An aspartate lies among the hydrophobic side chains on one helical face of the target, a tetratricopeptide repeat protein from Stenotrophomonas. A nanobody directed at this face was mutated one candidate at a time, each compared with its parent, the best design so far. All complexes were modelled, and all binding outcomes were predicted from those models rather than measured.

Target sequence: MDIRSAKLLLESGDLDGARKQLLEIVERDPSSERAWLLLVGLGFRTNDANLSLQALRQLEKIRPRDAFVVSGLVDCLIQLERYGEAKEVIRAFSDAAVPGTPAHDTVLQEHRRALQFINDRLEAAGKSSGSP

Starting nanobody: QLQLVESGGGLVQPGGSLRLSCEASGFTSDYSINYWYRQAPGKQRELVAFIGRFGFIDYADSVKGRFTISRDNAKNTVYLQMNSLRPEDTAIYYCVTRRKRGGDFTTYWGKGTPVTVSS

Structure prediction before any mutation:
Amino acid sequence: MDIRSAKLLLESGDLDGARKQLLEIVERDPSSERAWLLLVGLGFRTNDANLSLQALRQLEKIRPRDAFVVSGLVDCLIQLERYGEAKEVIRAFSDAAVPGTPAHDTVLQEHRRALQFINDRLEAAGKSSGSP
Amino acid sequence: QLQLVESGGGLVQPGGSLRLSCEASGFTSDYSINYWYRQAPGKQRELVAFIGRFGFIDYADSVKGRFTISRDNAKNTVYLQMNSLRPEDTAIYYCVTRRKRGGDFTTYWGKGTPVTVSS
């Protein structure tokens, strides 16, 4: 099994077949950046945030502080309602960011939206119907 | 109910550019996942570009470096900037939105906008 075979399955719409092949590829070769990248996209395409998160955690080891990887981690963790972990990823990226680069500025703006969403969700969860 | 209206398609020469727009009506939240799909004659529908709820972006390998997805939350509009167009980019382009309401995602498809790249 190889990357080309998995990509053909993705193109043909056989998402389950592609998932199985990609998972076998990364089991044999956990350093396969291309296979992990395809798994990220597949997880988002199939609403499987745990799959995307697994792949993004592996990519984080290969590409530390990469804007693509960090942005994906935040999206996945919030979708999974793992808000504490999402906040930590946001804080760590903000601390390490090089101010004034367009890619970092864009990600930092989305992180502010993400923090607002988290805070709104936590505030709503602290309230219940009939509360005072 | 949520409706998606694509615009900006048309006929263009190879190497040209087009900007597709997808305006959403009937929803009030900008916390949606947005996609562009395309379907060429005789081919399966394929993912072109993706933008997550908080700005994560990914592309199909065939369009990386040429296409850019973006979103204007204030206008409830998603864009696809298509540069360096090739004949193989000829397809009907569909805007797709996926929203989580309660515990489940609901998927909404636009009607599509045709793009033809030919000399």

Residues are numbered sequentially along each chain, not by an antibody scheme. In the starting model, that aspartate, Asp75, accepted hydrogen bonds from the binder's CDR2 backbone, with the target's Phe44 to one side and Phe117 to the other.

## Candidate 1: Y31L, F54Y, I57F

The binder's Tyr31 lay against target Phe117, its Ile57 grazed Phe68, and its Phe54 nestled among Asp75, Ile78, Arg113, Ala114 and Phe117. In the presence of Y31L, F54Y and I57F, predicted binding was greatly diminished. No reliable complex emerged, and the damage could not be assigned to any one mutation.

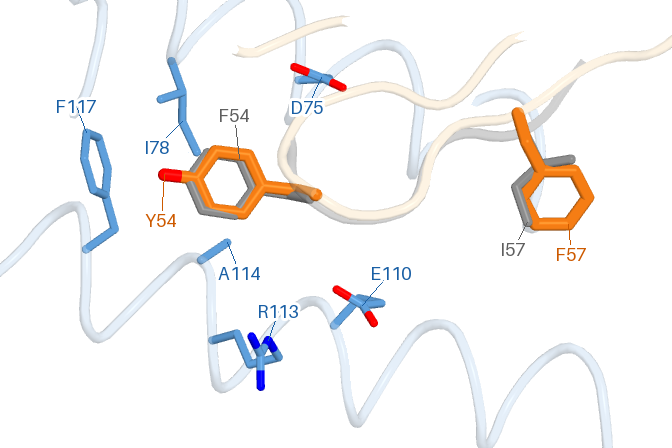
F54Y and I57F near target Asp75, Ile78 and Phe117, with old side chains in gray, new ones in orange and target residues in blue. Only one of the repeated predictions is pictured each time, with dashes for its possible hydrogen bonds; the text follows the consensus of the predictions, so the two can differ.

## Candidate 2: Y35L, F54I, I57Y

Y35L removed a hydrogen bond to the backbone of target Phe44, while F54I and I57Y altered the side chains facing target Ile78 and Phe68. The computed consequence for complex formation was a large loss. The binder found no convincing placement, perhaps for want of the hydroxyl at 35, the ring at 54, or both.

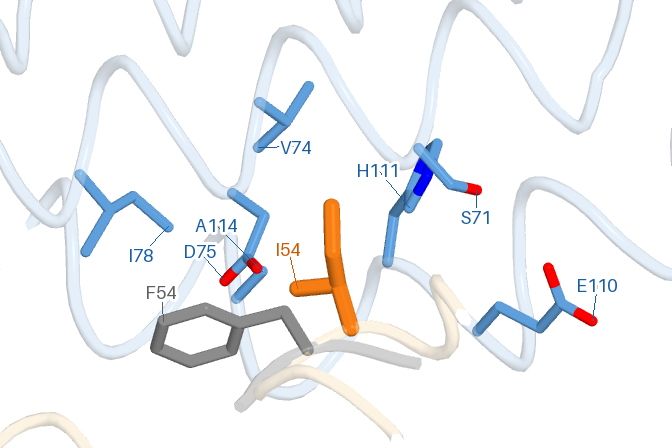
F54I with target Asp75, Ile78 and Ala114.

## Candidate 3: F105Y

F105Y added a hydroxyl to a CDR3 ring resting on target Asn47 and Gln79. In silico, affinity declined relative to the parent. Tyrosine kept the same packing, so the local contacts offered no explanation, although elsewhere binder Asp30 lost its salt bridge to target Arg113.

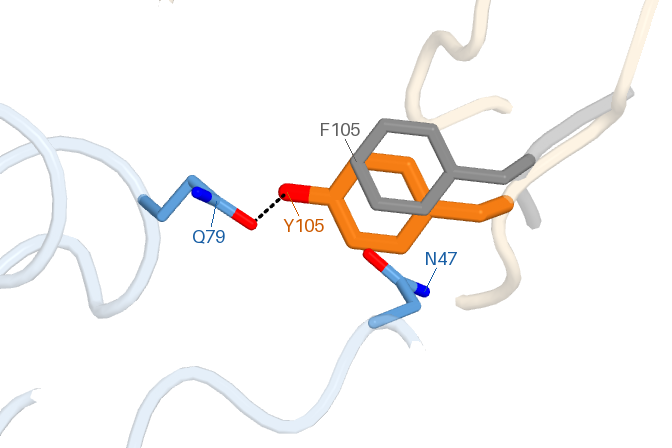
F105Y beside target Asn47 and Gln79.

## Candidate 4: Y31S, R98Q, F105Y

F105Y was combined with Y31S, which removed a ring from against target Phe117, and R98Q, which replaced a hydrogen-bond partner of target Asn47. Judged against the parent, the modelled hold was far looser. No dependable structure remained to show which change mattered.

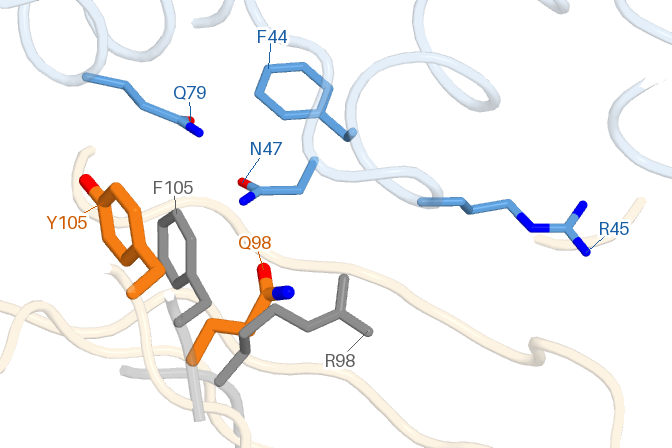
F105Y and R98Q near target Phe44, Asn47 and Gln79.

## Candidate 5: F54L

F54L alone exchanged the ring lodged by target Ile78, Ala114 and Phe117 for a branched aliphatic group. It pushed predicted binding sharply downward, leaving no credible pose. Hydrophobicity was apparently not enough, and this pocket may require the size and flat shape of phenylalanine.

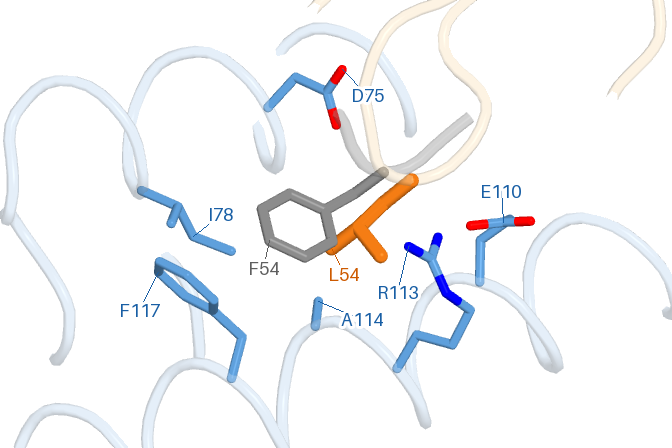
F54L laid onto the parent's pose, among target Ile78, Ala114 and Phe117.

## Candidate 6: Y31V, Y35N, R53E

The binder's Tyr31 and Tyr35 met target Phe117 and Phe44, and its Arg53 backbone bonded to Asp75 and Arg113. With Y31V, Y35N and R53E, the computed hold loosened greatly. The binder docked differently: its Val31 had no stable partner, its Asn35 brushed target Glu110, and its Glu53 leaned on target Phe44 while keeping the backbone bond to Asp75. Lost aromatic surface and a new negative charge near the aspartate may both have contributed.

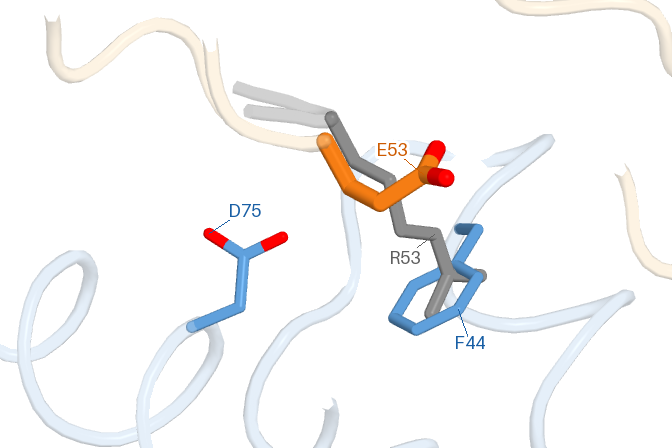
R53E with target Phe44 and Asp75, the parent laid onto the new pose.

## Candidate 7: G52R, R53Q, R98Q

The binder's Gly52 scarcely reached target Asp75, its Arg53 bonded there through the backbone, and its Arg98 engaged Asn47. In the presence of G52R, R53Q and R98Q, modelled binding appeared much diminished. The geometry was too uncertain to supply a cause.

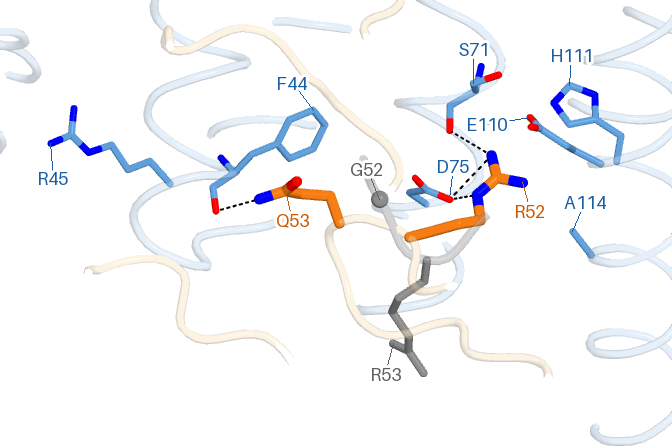
G52R and R53Q near target Phe44, Ser71 and Asp75.

## Candidate 8: Y31M, F54R, F56A

Y31M and F54R replaced the rings on target Phe117, and F56A removed one spanning target Val40, Phe44, Phe68, Ser71, Gly72 and Asp75. The predicted result was a large loss of complex formation, with no trustworthy pose. Stripping so much aromatic surface while putting a charge into a largely nonpolar pocket probably left little to anchor the binder.

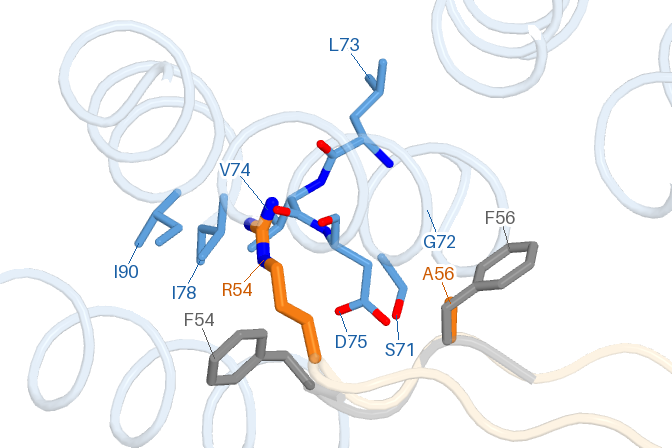
F54R and F56A laid onto the parent's pose, near target Ser71, Asp75 and Ile78.

## Candidate 9: R53L

R53L changed a residue that bonded to target Asp75 and Arg113 through its backbone. Computed affinity fell below the parent's. The pose shifted, and binder Leu53 kept only the bond to Asp75. Target Arg113 also lost its salt bridge to binder Asp30, a cost seemingly not repaid by its separation from the like charge of binder Arg71.

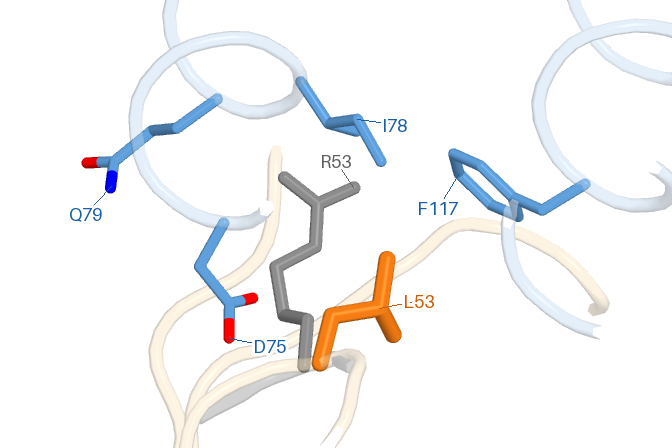
R53L with target Asp75, Ile78 and Phe117.

## Candidate 10: G52M

G52M placed a long, uncharged side chain where glycine had only skimmed target Asp75. Against the parent, the predicted hold was far firmer, and this candidate became the new parent.

Binder Met52 packed against target Phe44 and Asp75, while binder Tyr31 gained hydrogen bonds to Asp75 and contact with Ile78. Methionine probably filled vacant space and helped seat the neighbouring loop. These gains apparently outweighed the loss of target Arg113's links to binder Asp30 and the Arg53 backbone.

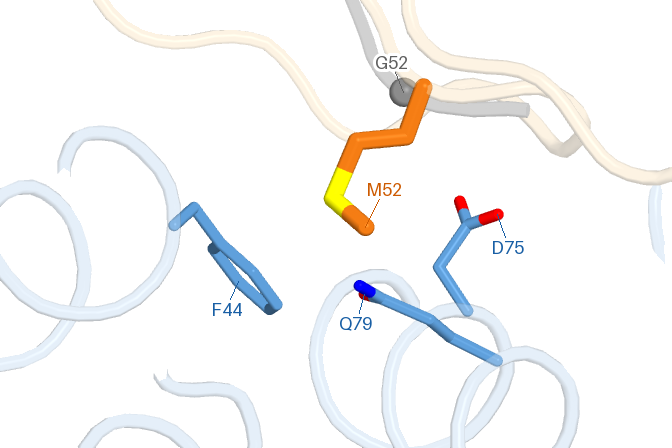
G52M beside target Phe44, Asp75 and Gln79.

## Candidate 11: D30S

D30S neutralized a residue that now only brushed target Phe117 and Arg121. It drove computed binding steeply downward. The binder adopted another pose, in which its Ser30 had no lasting contact. Such light contacts did not explain the loss, though the carboxylate may have offset nearby arginines at longer range.

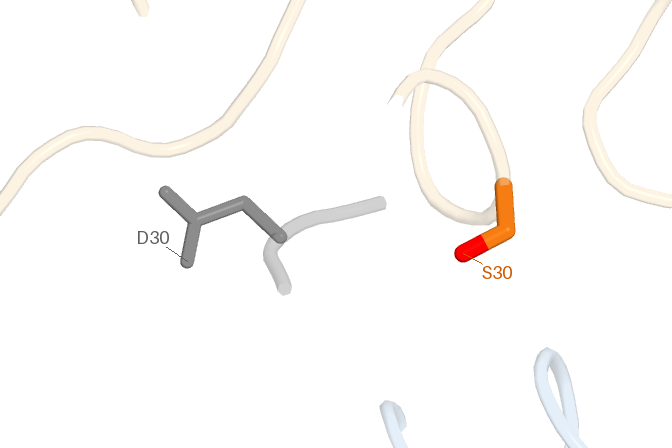
D30S, the parent laid onto the new pose, with no target residue near enough to draw.

## Candidate 12: R53Q, D58F, F105Y

Binder Arg53 now lay on target Phe117, near the like charge of Arg113, with its backbone still bonded to Asp75. The binder's Asp58 grazed target Gly41, and its Phe105 rested on Gln79. With R53Q, D58F and F105Y, the modelled hold tightened, and all three passed into the new parent.

The binder's Gln53 backbone bonded to target Asp75 and Arg113, its Phe58 covered Gly41, and its Tyr105 packed against Asn47 and Gln79, hydrogen-bonding to the latter. Binder Arg98 also reached the backbone of target Phe44. Relief of repulsion and added packing were plausible causes, but no mutation could be credited separately, and F105Y alone had been unfavorable in the starting design.

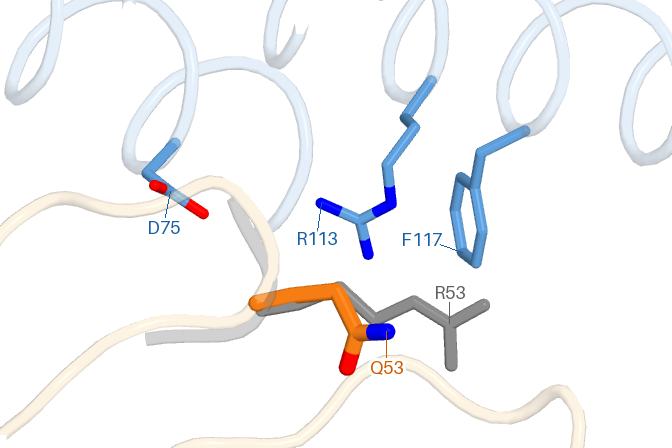
R53Q with target Asp75, Arg113 and Phe117.

## Candidate 13: R98Q

R98Q shortened a side chain bonded to target Asn47 and the Phe44 backbone. In its presence, predicted binding appeared essentially unaffected, and the parent was retained. Glutamine kept the hydrogen bond to Asn47, which may have sufficed, although the Phe44 bond and some CDR3 packing disappeared.

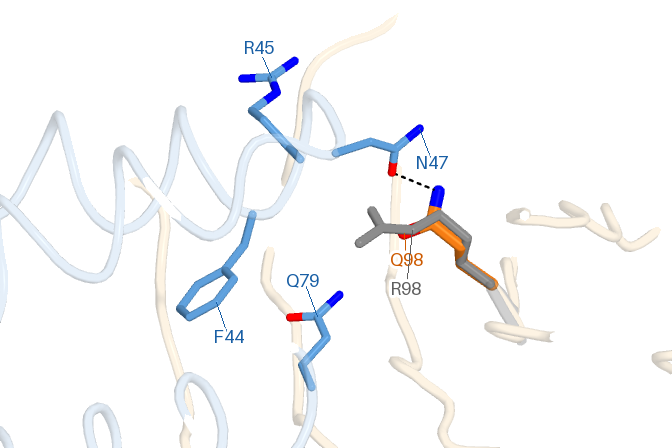
R98Q near target Phe44 and Asn47.

## Candidate 14: I33H, M52K, Q53Y

I33H changed a residue just touching target Gln79, M52K one packed against Phe44 and Asp75, and Q53Y one bonded to Asp75 and Arg113. The computed effect on complex formation was a large loss. In a shifted pose, binder Lys52 formed a salt bridge with target Asp75 but left Phe44, and binder positions 31 and 53 lost their hydrogen bonds to the aspartate. The ion pair may have been a poor substitute for that network, though lysine was not tested alone.

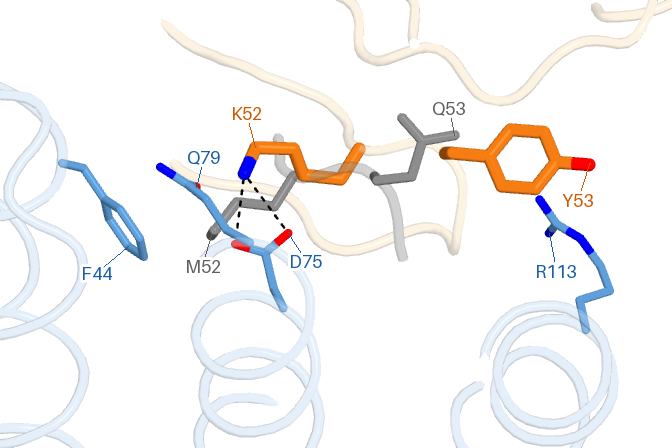
M52K and Q53Y with target Phe44, Asp75 and Arg113.

## Candidate 15: F50W, Q53W, F54H

F50W enlarged a ring on target Gly41 and Phe44, Q53W added bulk near Asp75, and F54H made the ring beside Ala114 smaller and polar. In silico, affinity dropped far below the parent's. No reliable pose was found, so crowding and polarity both remained possible causes.

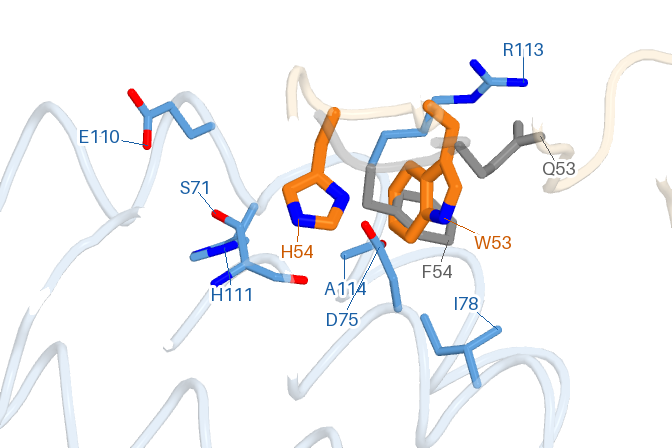
F54H and Q53W near target Asp75, Ile78 and Arg113.

## Candidate 16: F54T

F54T substituted a small polar group for the ring among target Ile78, Ala114 and Phe117. Compared with the parent, the predicted hold was far looser. As with leucine, no convincing complex formed, suggesting that the contacts gained since had not made the ring dispensable.

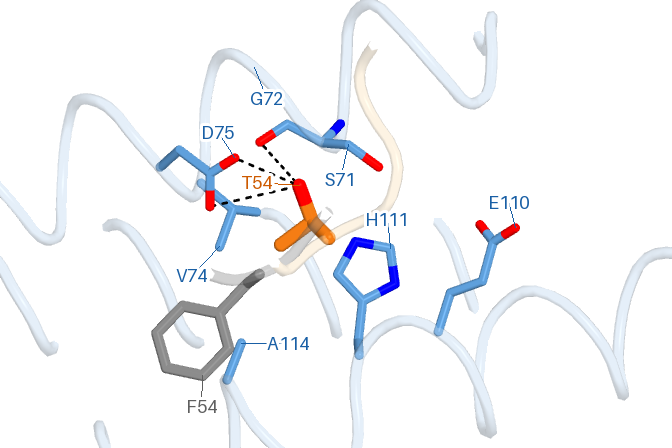
F54T with target Asp75, Glu110 and Ala114.

## Candidate 17: I33N

I33N introduced an amide at a glancing contact with target Gln79. It moved computed binding in neither direction appreciably and was not kept. Binder Asn33 remained just as peripheral. Binder Tyr31 lost its hydrogen bonds to target Asp75, as did binder Ser29 its bond to Arg121, but new packing of the tyrosine against target Arg113 may have compensated.

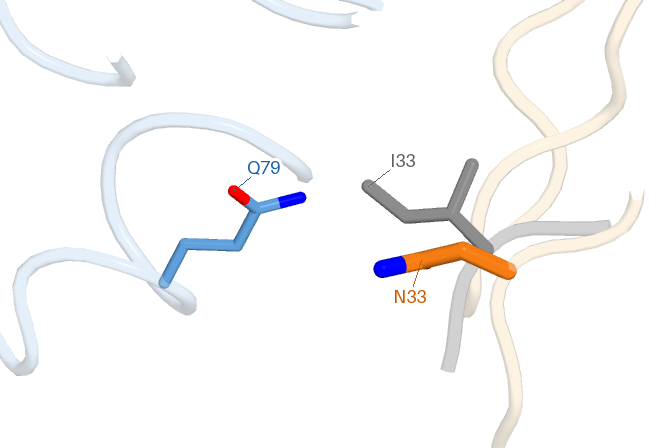
I33N beside target Gln79.

## Candidate 18: K100N

Binder Lys100 formed a salt bridge with target Glu81 and a hydrogen bond to the Gln79 backbone. With K100N, the modelled hold was about unchanged, and the parent stood. Asparagine merely brushed target Gln79, and binder Tyr105 lost its contacts there, suggesting that this polar edge contributed little net stability.

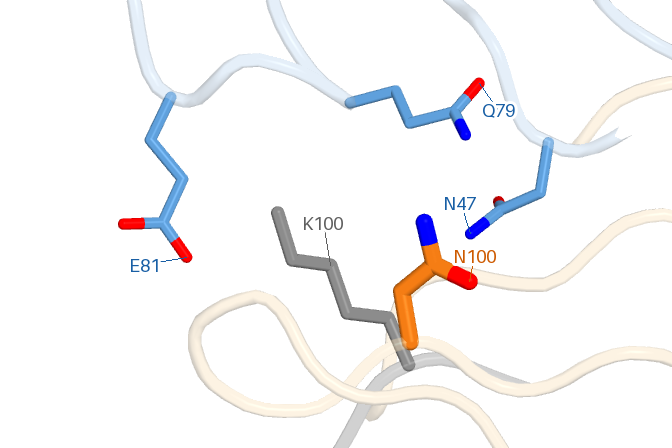
K100N near target Gln79 and Glu81.

## What the target wanted

The best design overall was candidate 12, carrying G52M, R53Q, D58F and F105Y. Its interface was modelled with confidence, and its predicted binding far exceeded that of the starting nanobody.

Final sequence: QLQLVESGGGLVQPGGSLRLSCEASGFTSDYSINYWYRQAPGKQRELVAFIMQFGFIFYADSVKGRFTISRDNAKNTVYLQMNSLRPEDTAIYYCVTRRKRGGDYTTYWGKGTPVTVSS

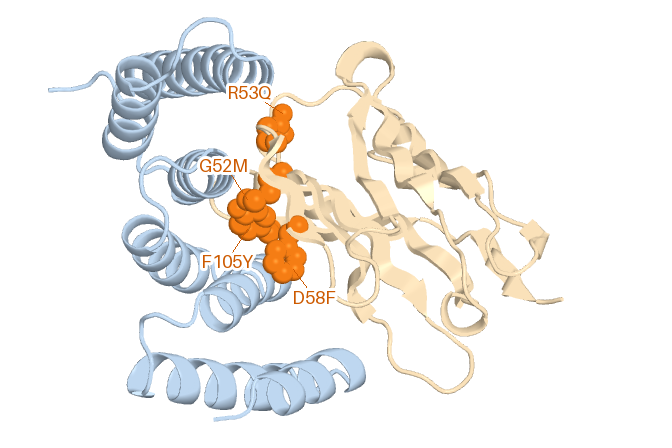
The final complex, with the target in pale blue, the binder in pale orange and the mutated side chains as orange spheres.

The predictions favored a CDR2 that offered backbone hydrogen bonds to target Asp75 and surrounded it with nonpolar side chains. The clearest preferences were phenylalanine at binder position 54, among target Ile78, Ala114 and Phe117, and methionine at 52, against target Phe44. The binder's Tyr31, Tyr35, Phe50 and Phe56 extended the interface, although none was tested alone, and its Gln53, Phe58 and Tyr105 were favored as a set.

The models disfavored replacing binder Phe54, exchanging Asp30 for serine, or placing leucine at 53. Candidates that faced the target's aspartate with arginine or lysine at binder position 52 also fared badly, always alongside other mutations. Binder positions 33, 98 and 100 each accepted a neutral amide with little predicted change.